# Designing a minibinder for a STAS domain-containing protein

The target is a STAS domain-containing protein: MVKTSRKTQRLAIQDDMTIYNAPEQKTRLLTALSGCDELELDLSQISDMDTAGFQLLVLAKREAIRAGKALNVVEHSKAVTDLLDLYNMASYFGDPVVIPAREQENRRNKPAA

The starting binder is: MSEDKIEKLLRFQIELQLEVAEIFADSPEAKEAIKEFKEKEKKMSKKEVREFYEKYTKNAPNPEEYLKLLKEFLEELINQ

All structures and binding outcomes here are computer predictions, not measurements.

## 1. Would I6M and Q13S tighten or loosen the grip on the target?

Tighten it, the prediction says. Both sit in the binder's first helix. M6 reaches target Y20, which isoleucine did not steadily touch, while the smaller S13 keeps target I19 and gives up A52. The binder also shifts position. Methionine's reach, serine's compactness or both may help. This variant becomes the reference, the design on which the next substitutions are made.

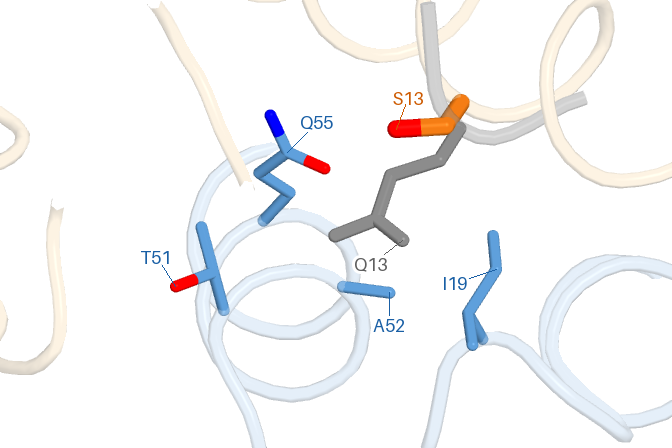
Q13S, with the old side chain in gray, the new one in orange, and target I19, T51, A52 and Q55 in blue. These views use one predicted model apiece and draw its polar contacts as dashes; the text goes by what most predictions agree on, which may be fewer bonds.

## 2. How do L9F, E19D and Y66F look for binding?

Very poor: predicted binding collapses, with no reliable placement on the target. In the reference, binder L9 rests on target I19, Y20 and P23, binder E19 forms a salt bridge with target K26, and Y66, in the binder's fourth helix, hydrogen-bonds to target Q55. Extra bulk, a shorter acid or the missing hydroxyl could each be responsible. The reference stays.

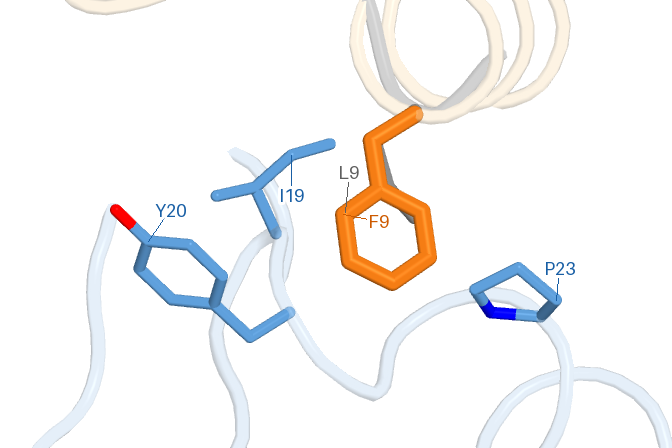
L9F by target I19, Y20 and P23, with the variant overlaid on the earlier pose.

## 3. Would S13E and E19N hurt how this binder sticks to the target?

Yes, they are predicted to hurt badly, and no convincing complex forms. Glutamate puts a longer, charged side chain where binder S13 meets the hydrophobic target I19. Asparagine at binder position 19 lacks the charge that paired with target K26. Either could be costly, and neither is kept.

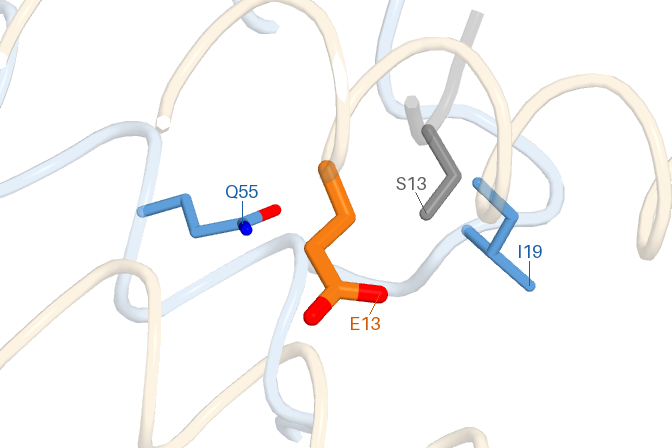
S13E near target I19 and Q55, with the variant superimposed on the earlier pose.

## 4. Would L16F, F24S and L67K strengthen or weaken the hold?

Weaken it sharply in the model, which cannot place the binder confidently. Binder L16 lies against target Q55 and L56, where a rigid ring may not fit. F24S removes a ring that grazes target V58, and L67K puts a charge where leucine meets target Y87. The reference is unchanged.

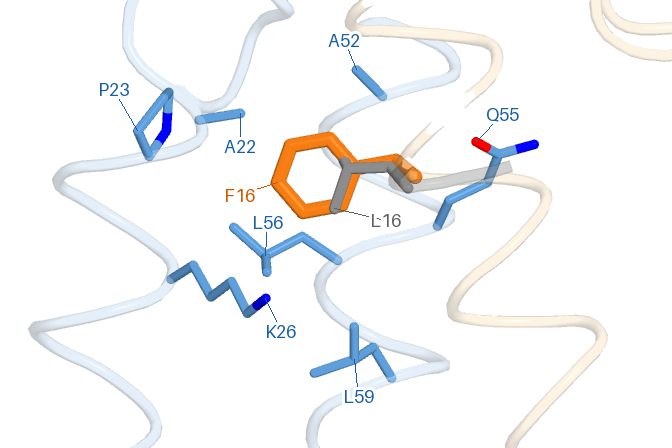
L16F among target residues including K26, Q55, L56 and L59.

## 5. What is the binding outlook for L9R, L16F and I23T?

Bleak: computed binding falls steeply, and the binder's position becomes uncertain. All three alter hydrophobic contacts along its first helix. Arginine brings charge to target I19, Y20 and P23, phenylalanine again adds bulk by target L56, and threonine offers less nonpolar surface to target R62. Their effects cannot be separated, and all are dropped.

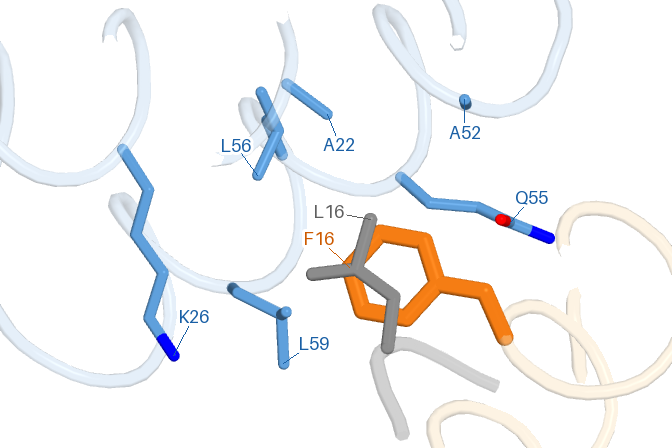
L16F with target A22, K26, A52, Q55, L56 and L59.

## 6. Would P61F and I78R harm binding?

No, they should actually help a great deal, according to the model. Proline in the binder's loop had no steady target contact. F61 lies against target D50, T51, F54 and Y87, and its backbone hydrogen-bonds to target Q55. Position 78, in the fourth helix, makes no lasting contact before or after.

The binder shifts, bringing its L16 onto target A52 and its F24 onto target Y92. It gives up hydrogen bonds from its Q17 and A60, and the contact between its P63 and target L83. A ring settling among the target's aromatics is the likeliest source of the gain, though P61F is not tested alone. This is the new reference.

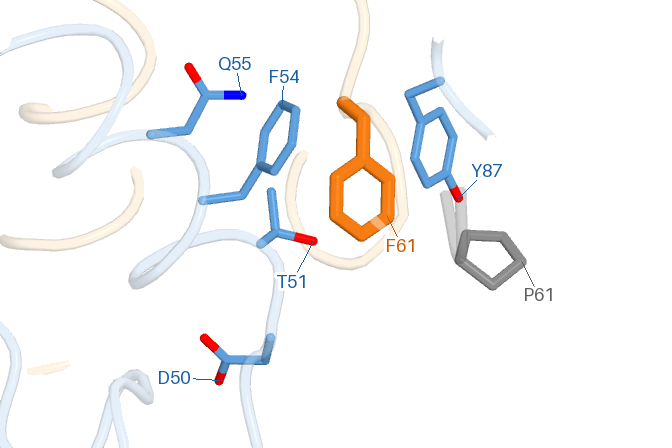
P61F beside target D50, T51, F54, Q55 and Y87, with the old binder overlaid on the new pose.

## 7. Would K5E, A33L and Y56G tighten or loosen the grip?

Tighten it, by the computed result. These positions, in the binder's first, second and third helices, have no steady target contact before or after, so any effect is probably indirect. Binder T57 gains target T51, and F61 trades target D50 for packing on Q55 and V58. Binder L16 loses target Q55, and the backbone of binder K58 loses a hydrogen bond to target T51. All three substitutions join the reference.

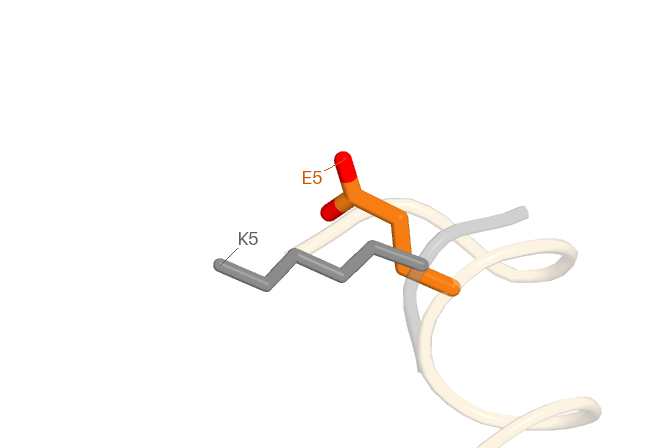
K5E, with no target residue near enough to be drawn.

## 8. How does binding look with L9N, E19M and F24L?

Poor; predicted binding deteriorates. Binder N9 hydrogen-bonds to the backbone of target I19 and Y20, but no longer packs on Y20. Binder M19 spreads over target V58, L59 and R62 at the price of the K26 salt bridge. Binder L24 loses the ring's contacts with target V58 and Y92. The new interactions apparently fail to repay the losses, and the reference stands.

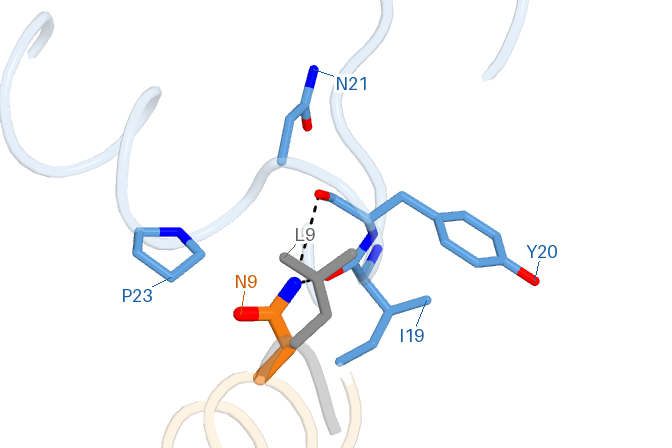
L9N next to target I19, Y20, N21 and P23.

## 9. Would L9D and F61I hurt the binder's attachment?

Yes, severely in the prediction, which yields no dependable pose. Aspartate places a charge where binder L9 covers target I19, Y20 and P23. Isoleucine is hydrophobic, but may lack the breadth with which binder F61 spans target F54, Q55, V58, Y87 and M89. Both are discarded.

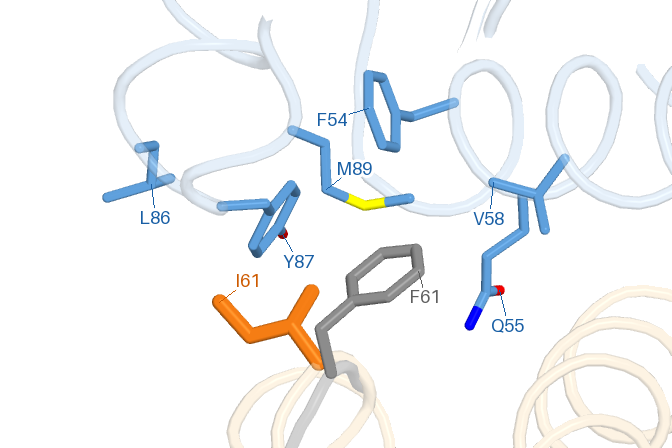
F61I near target F54, V58, Y87 and M89, with the variant placed on the earlier pose.

## 10. Would M6R, F12Y and F61Y firm up or slacken the hold?

Slacken it greatly, as modelled. Binder R6 loses target Y20, and binder Y12 keeps target A22 and P23 but loses K26. Of the patch that F61 covered, Y61 retains only target Y87, suggesting that this largely hydrophobic site takes a hydroxyl poorly. Binder L9 also slips off target P23. The reference stays.

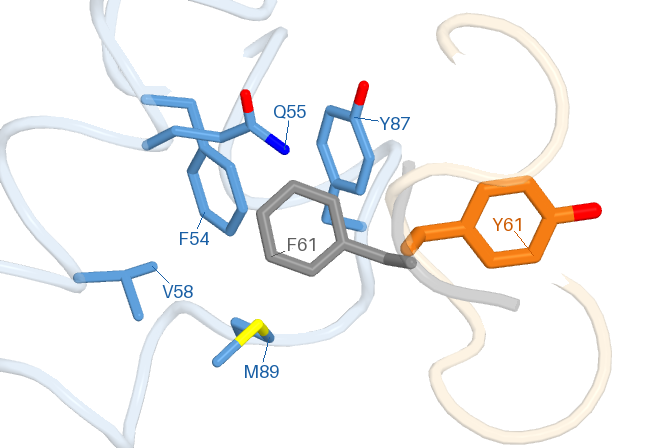
F61Y with target F54, Q55, V58, Y87 and M89.

## 11. How do M6I and T57I look for binding?

Very poor, with a large predicted decline. Restoring isoleucine at binder position 6 forfeits target Y20, consistent with methionine's reach being useful. Binder I57 touches target T51 just as threonine did, though the lost hydroxyl may also matter. Neither substitution is carried forward.

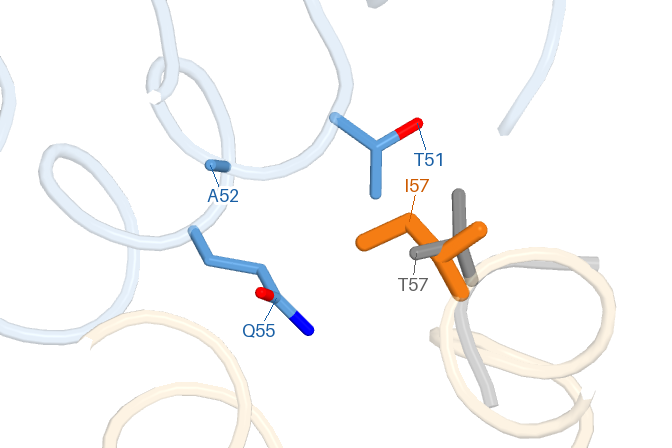
T57I beside target T51, A52 and Q55.

## 12. Would K55M and G56S hurt how the binder sticks?

Yes, they are predicted to hurt considerably. Both lie in the binder's third helix, and neither position steadily touches the target in either design. The contacts do not explain this result. The reference keeps its K55 and G56.

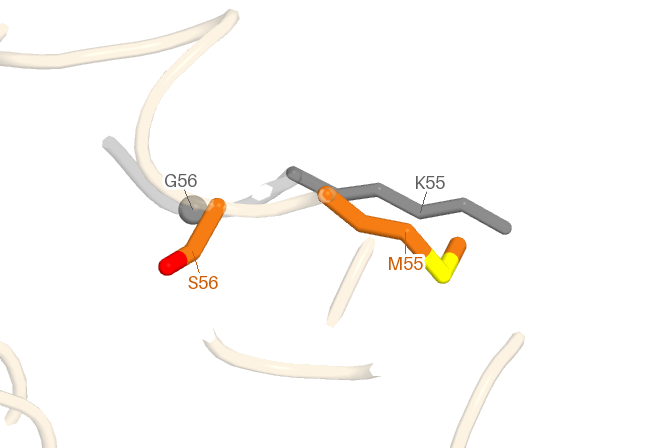
K55M and G56S, with no target residue close enough to show.

## 13. Would S13H and A60I tighten or loosen the grip?

Loosen it a lot, the model suggests. Binder H13 keeps target I19, adds A52 and hydrogen-bonds to Q55, while loop residue I60 only brushes target T51 and Q55, as alanine did. Elsewhere, binder M6 loses target Y20 and binder F61 loses target Q55. The added bulk may make local contacts at the expense of the overall fit. The reference is retained.

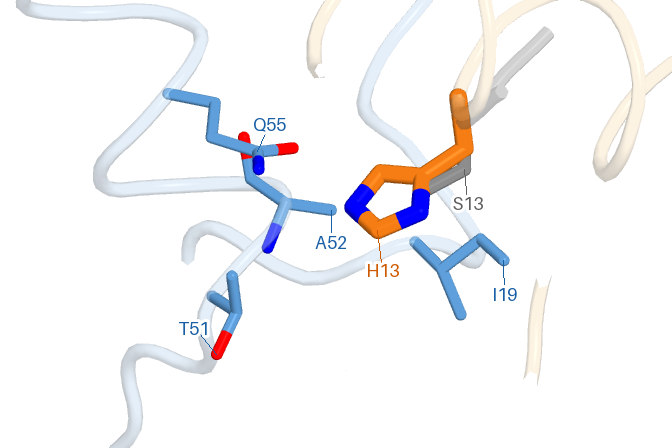
S13H among target I19, T51, A52 and Q55.

## 14. What are the binding prospects for S13T and T57D?

Poor; computed binding weakens. Binder T13 touches target I19 as serine did, D57 replaces packing on target T51 with a hydrogen bond, and binder L16 regains target Q55. The contacts show no obvious flaw, though the extra methyl at 13 or the cost of stripping water from aspartate might count against it. Both are dropped.

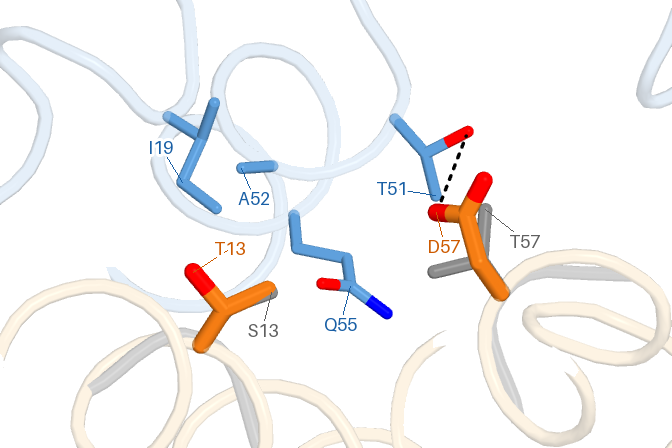
S13T and T57D with target I19, T51, A52 and Q55.

## 15. Would M1P, S13G and N59Y harm the binder's hold?

No, they are predicted to help. Binder P1 takes over methionine's contact with target Y20, G13 only skims target I19 and Q55, and position 59, in the third helix, still has no steady contact. Binder A60 gains target Y87, while L9 loses target I19. Removing the side chain at 13 may let the binder settle better, but the credit could lie with any of the three. The variant becomes the reference.

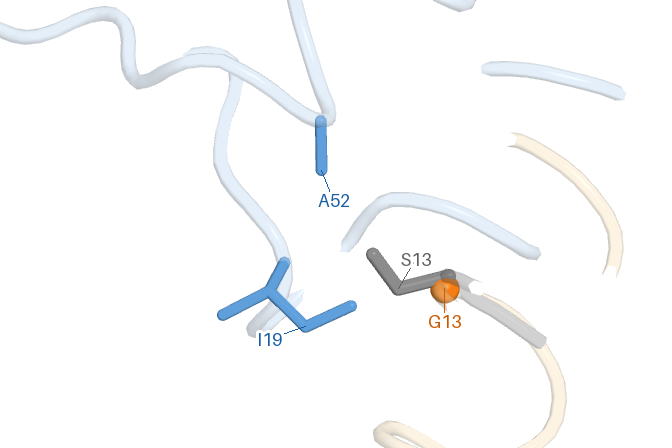
S13G next to target I19 and A52.

## 16. Would F24I and Y53K strengthen or weaken the grip?

Weaken it markedly, by prediction. Binder I24 loses target V58, and K53, in the third helix, loses tyrosine's contact with target I19. The binder's L16 and Q17 gain target Q55 and its V20 gains V58, but its A60 loses target Y87 and its F61 loses Q55. The two rings probably cover hydrophobic spots that their replacements cannot. The reference stays.

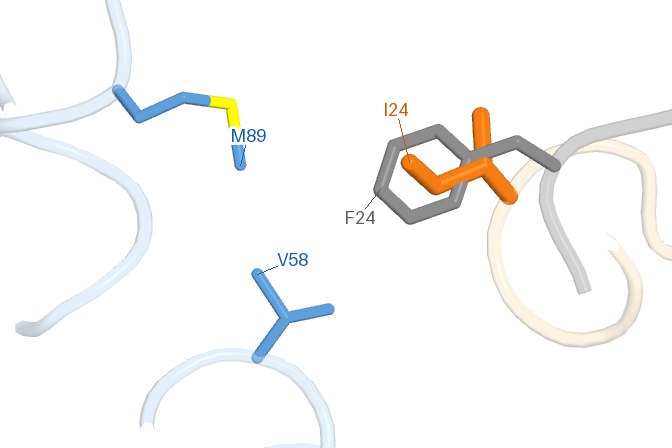
F24I near target V58 and M89.

## 17. How does binding look with G13D, L16F and V20N?

Very poor: predicted binding plunges, leaving no trustworthy pose. Aspartate adds charge near target I19. Phenylalanine may crowd target A52, L56 and L59, and asparagine makes polar the spot where binder V20 meets target Q55 and L59. Every variant containing L16F has fared this way, though always with other substitutions. None of these is kept.

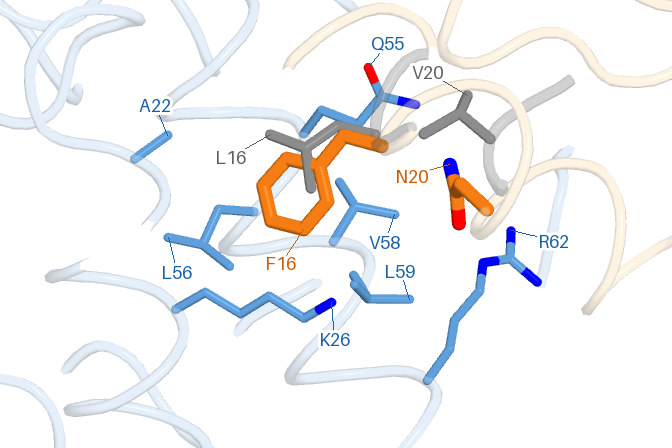
L16F and V20N among target residues including Q55, L56, V58 and L59.

## 18. Would G13L, I23Y and A60T hurt binding?

Yes, heavily in the model, and the binder finds no clear position. Each enlarges a binder side chain at the interface: position 13 near target I19 and Q55, 23 against target R62, and 60 against target Y87. Crowding at any of these is plausible. The reference is unchanged.

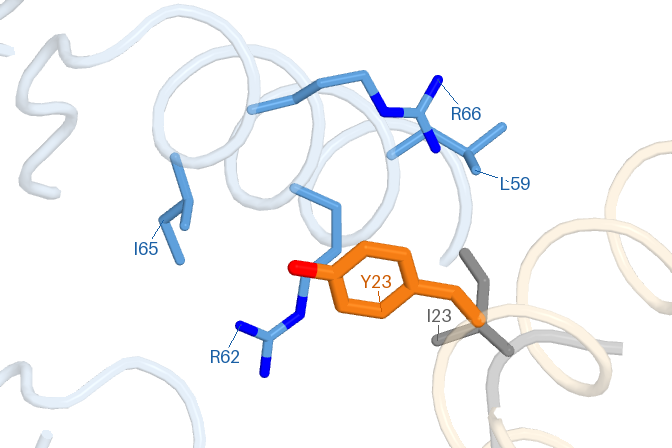
I23Y with target L59, R62, I65 and R66.

## 19. Would P1A and L16A tighten or loosen the grip?

Loosen it substantially, as computed. Binder A1 loses target Y20. Where binder L16 nestled against target A52, L56 and L59, alanine merely grazes Q55 and L59, probably leaving a hydrophobic hollow unfilled. Both substitutions are set aside.

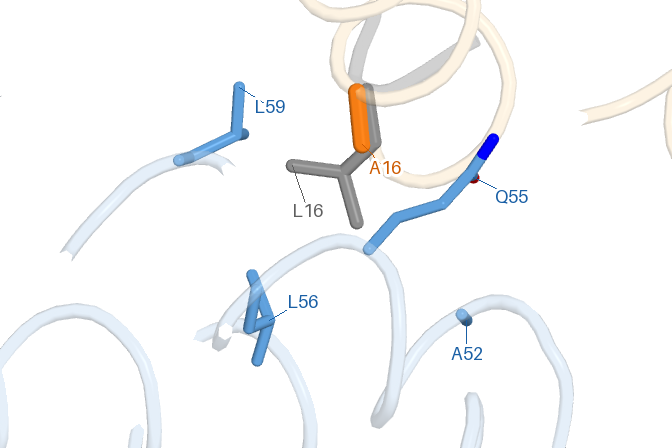
L16A beside target A52, Q55, L56 and L59.

## Which design comes out best?

Variant 15 does, with a confidently modelled interface and far better predicted binding than the start. It carries M1P, K5E, I6M, Q13G, A33L, Y56G, N59Y, P61F and I78R.

Its sequence is: PSEDEMEKLLRFGIELQLEVAEIFADSPEAKELIKEFKEKEKKMSKKEVREFYEKGTKYAFNPEEYLKLLKEFLEELRNQ

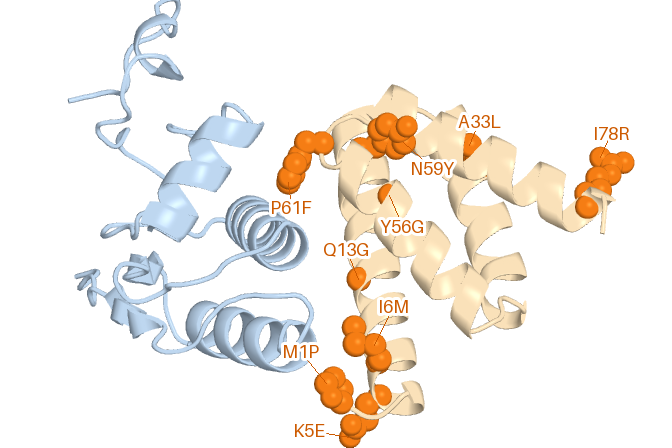
The final complex, with the target in pale blue, the binder in pale orange, and side chains that differ from the start as orange spheres.

## What does this target want from a binder?

The predictions favor a well-fitted, largely hydrophobic face. Every variant combines substitutions, so the preferences at individual positions are inferences.

The binder's first helix carries much of the interface. At its beginning, P1, M6 and L9 gather on target Y20, and F12 covers target A22, P23 and K26. Leucine seems the right size at binder position 16, against target A52, L56 and L59. Binder E19 and V20 also meet target L59, I23 rests on target R62, and F24 on target V58. Position 13 does best with glycine or serine.

The other main anchor is phenylalanine at binder loop position 61, spanning target F54, Q55, V58, Y87 and M89. Nearby, the predictions favor a small A60 against target Y87, T57 on target T51, and the ring of Y53 on target I19.

They disfavor bulk or charge at binder position 13, replacing the leucines at 9 and 16, giving up the glutamate at 19 or the ring at 24, and putting isoleucine or tyrosine at 61. Positions without target contacts, such as binder 55 and 56, are not necessarily free to change. Nor is an added hydrogen bond enough: the variants that gain one through N9, H13 or D57 are all predicted to bind less well.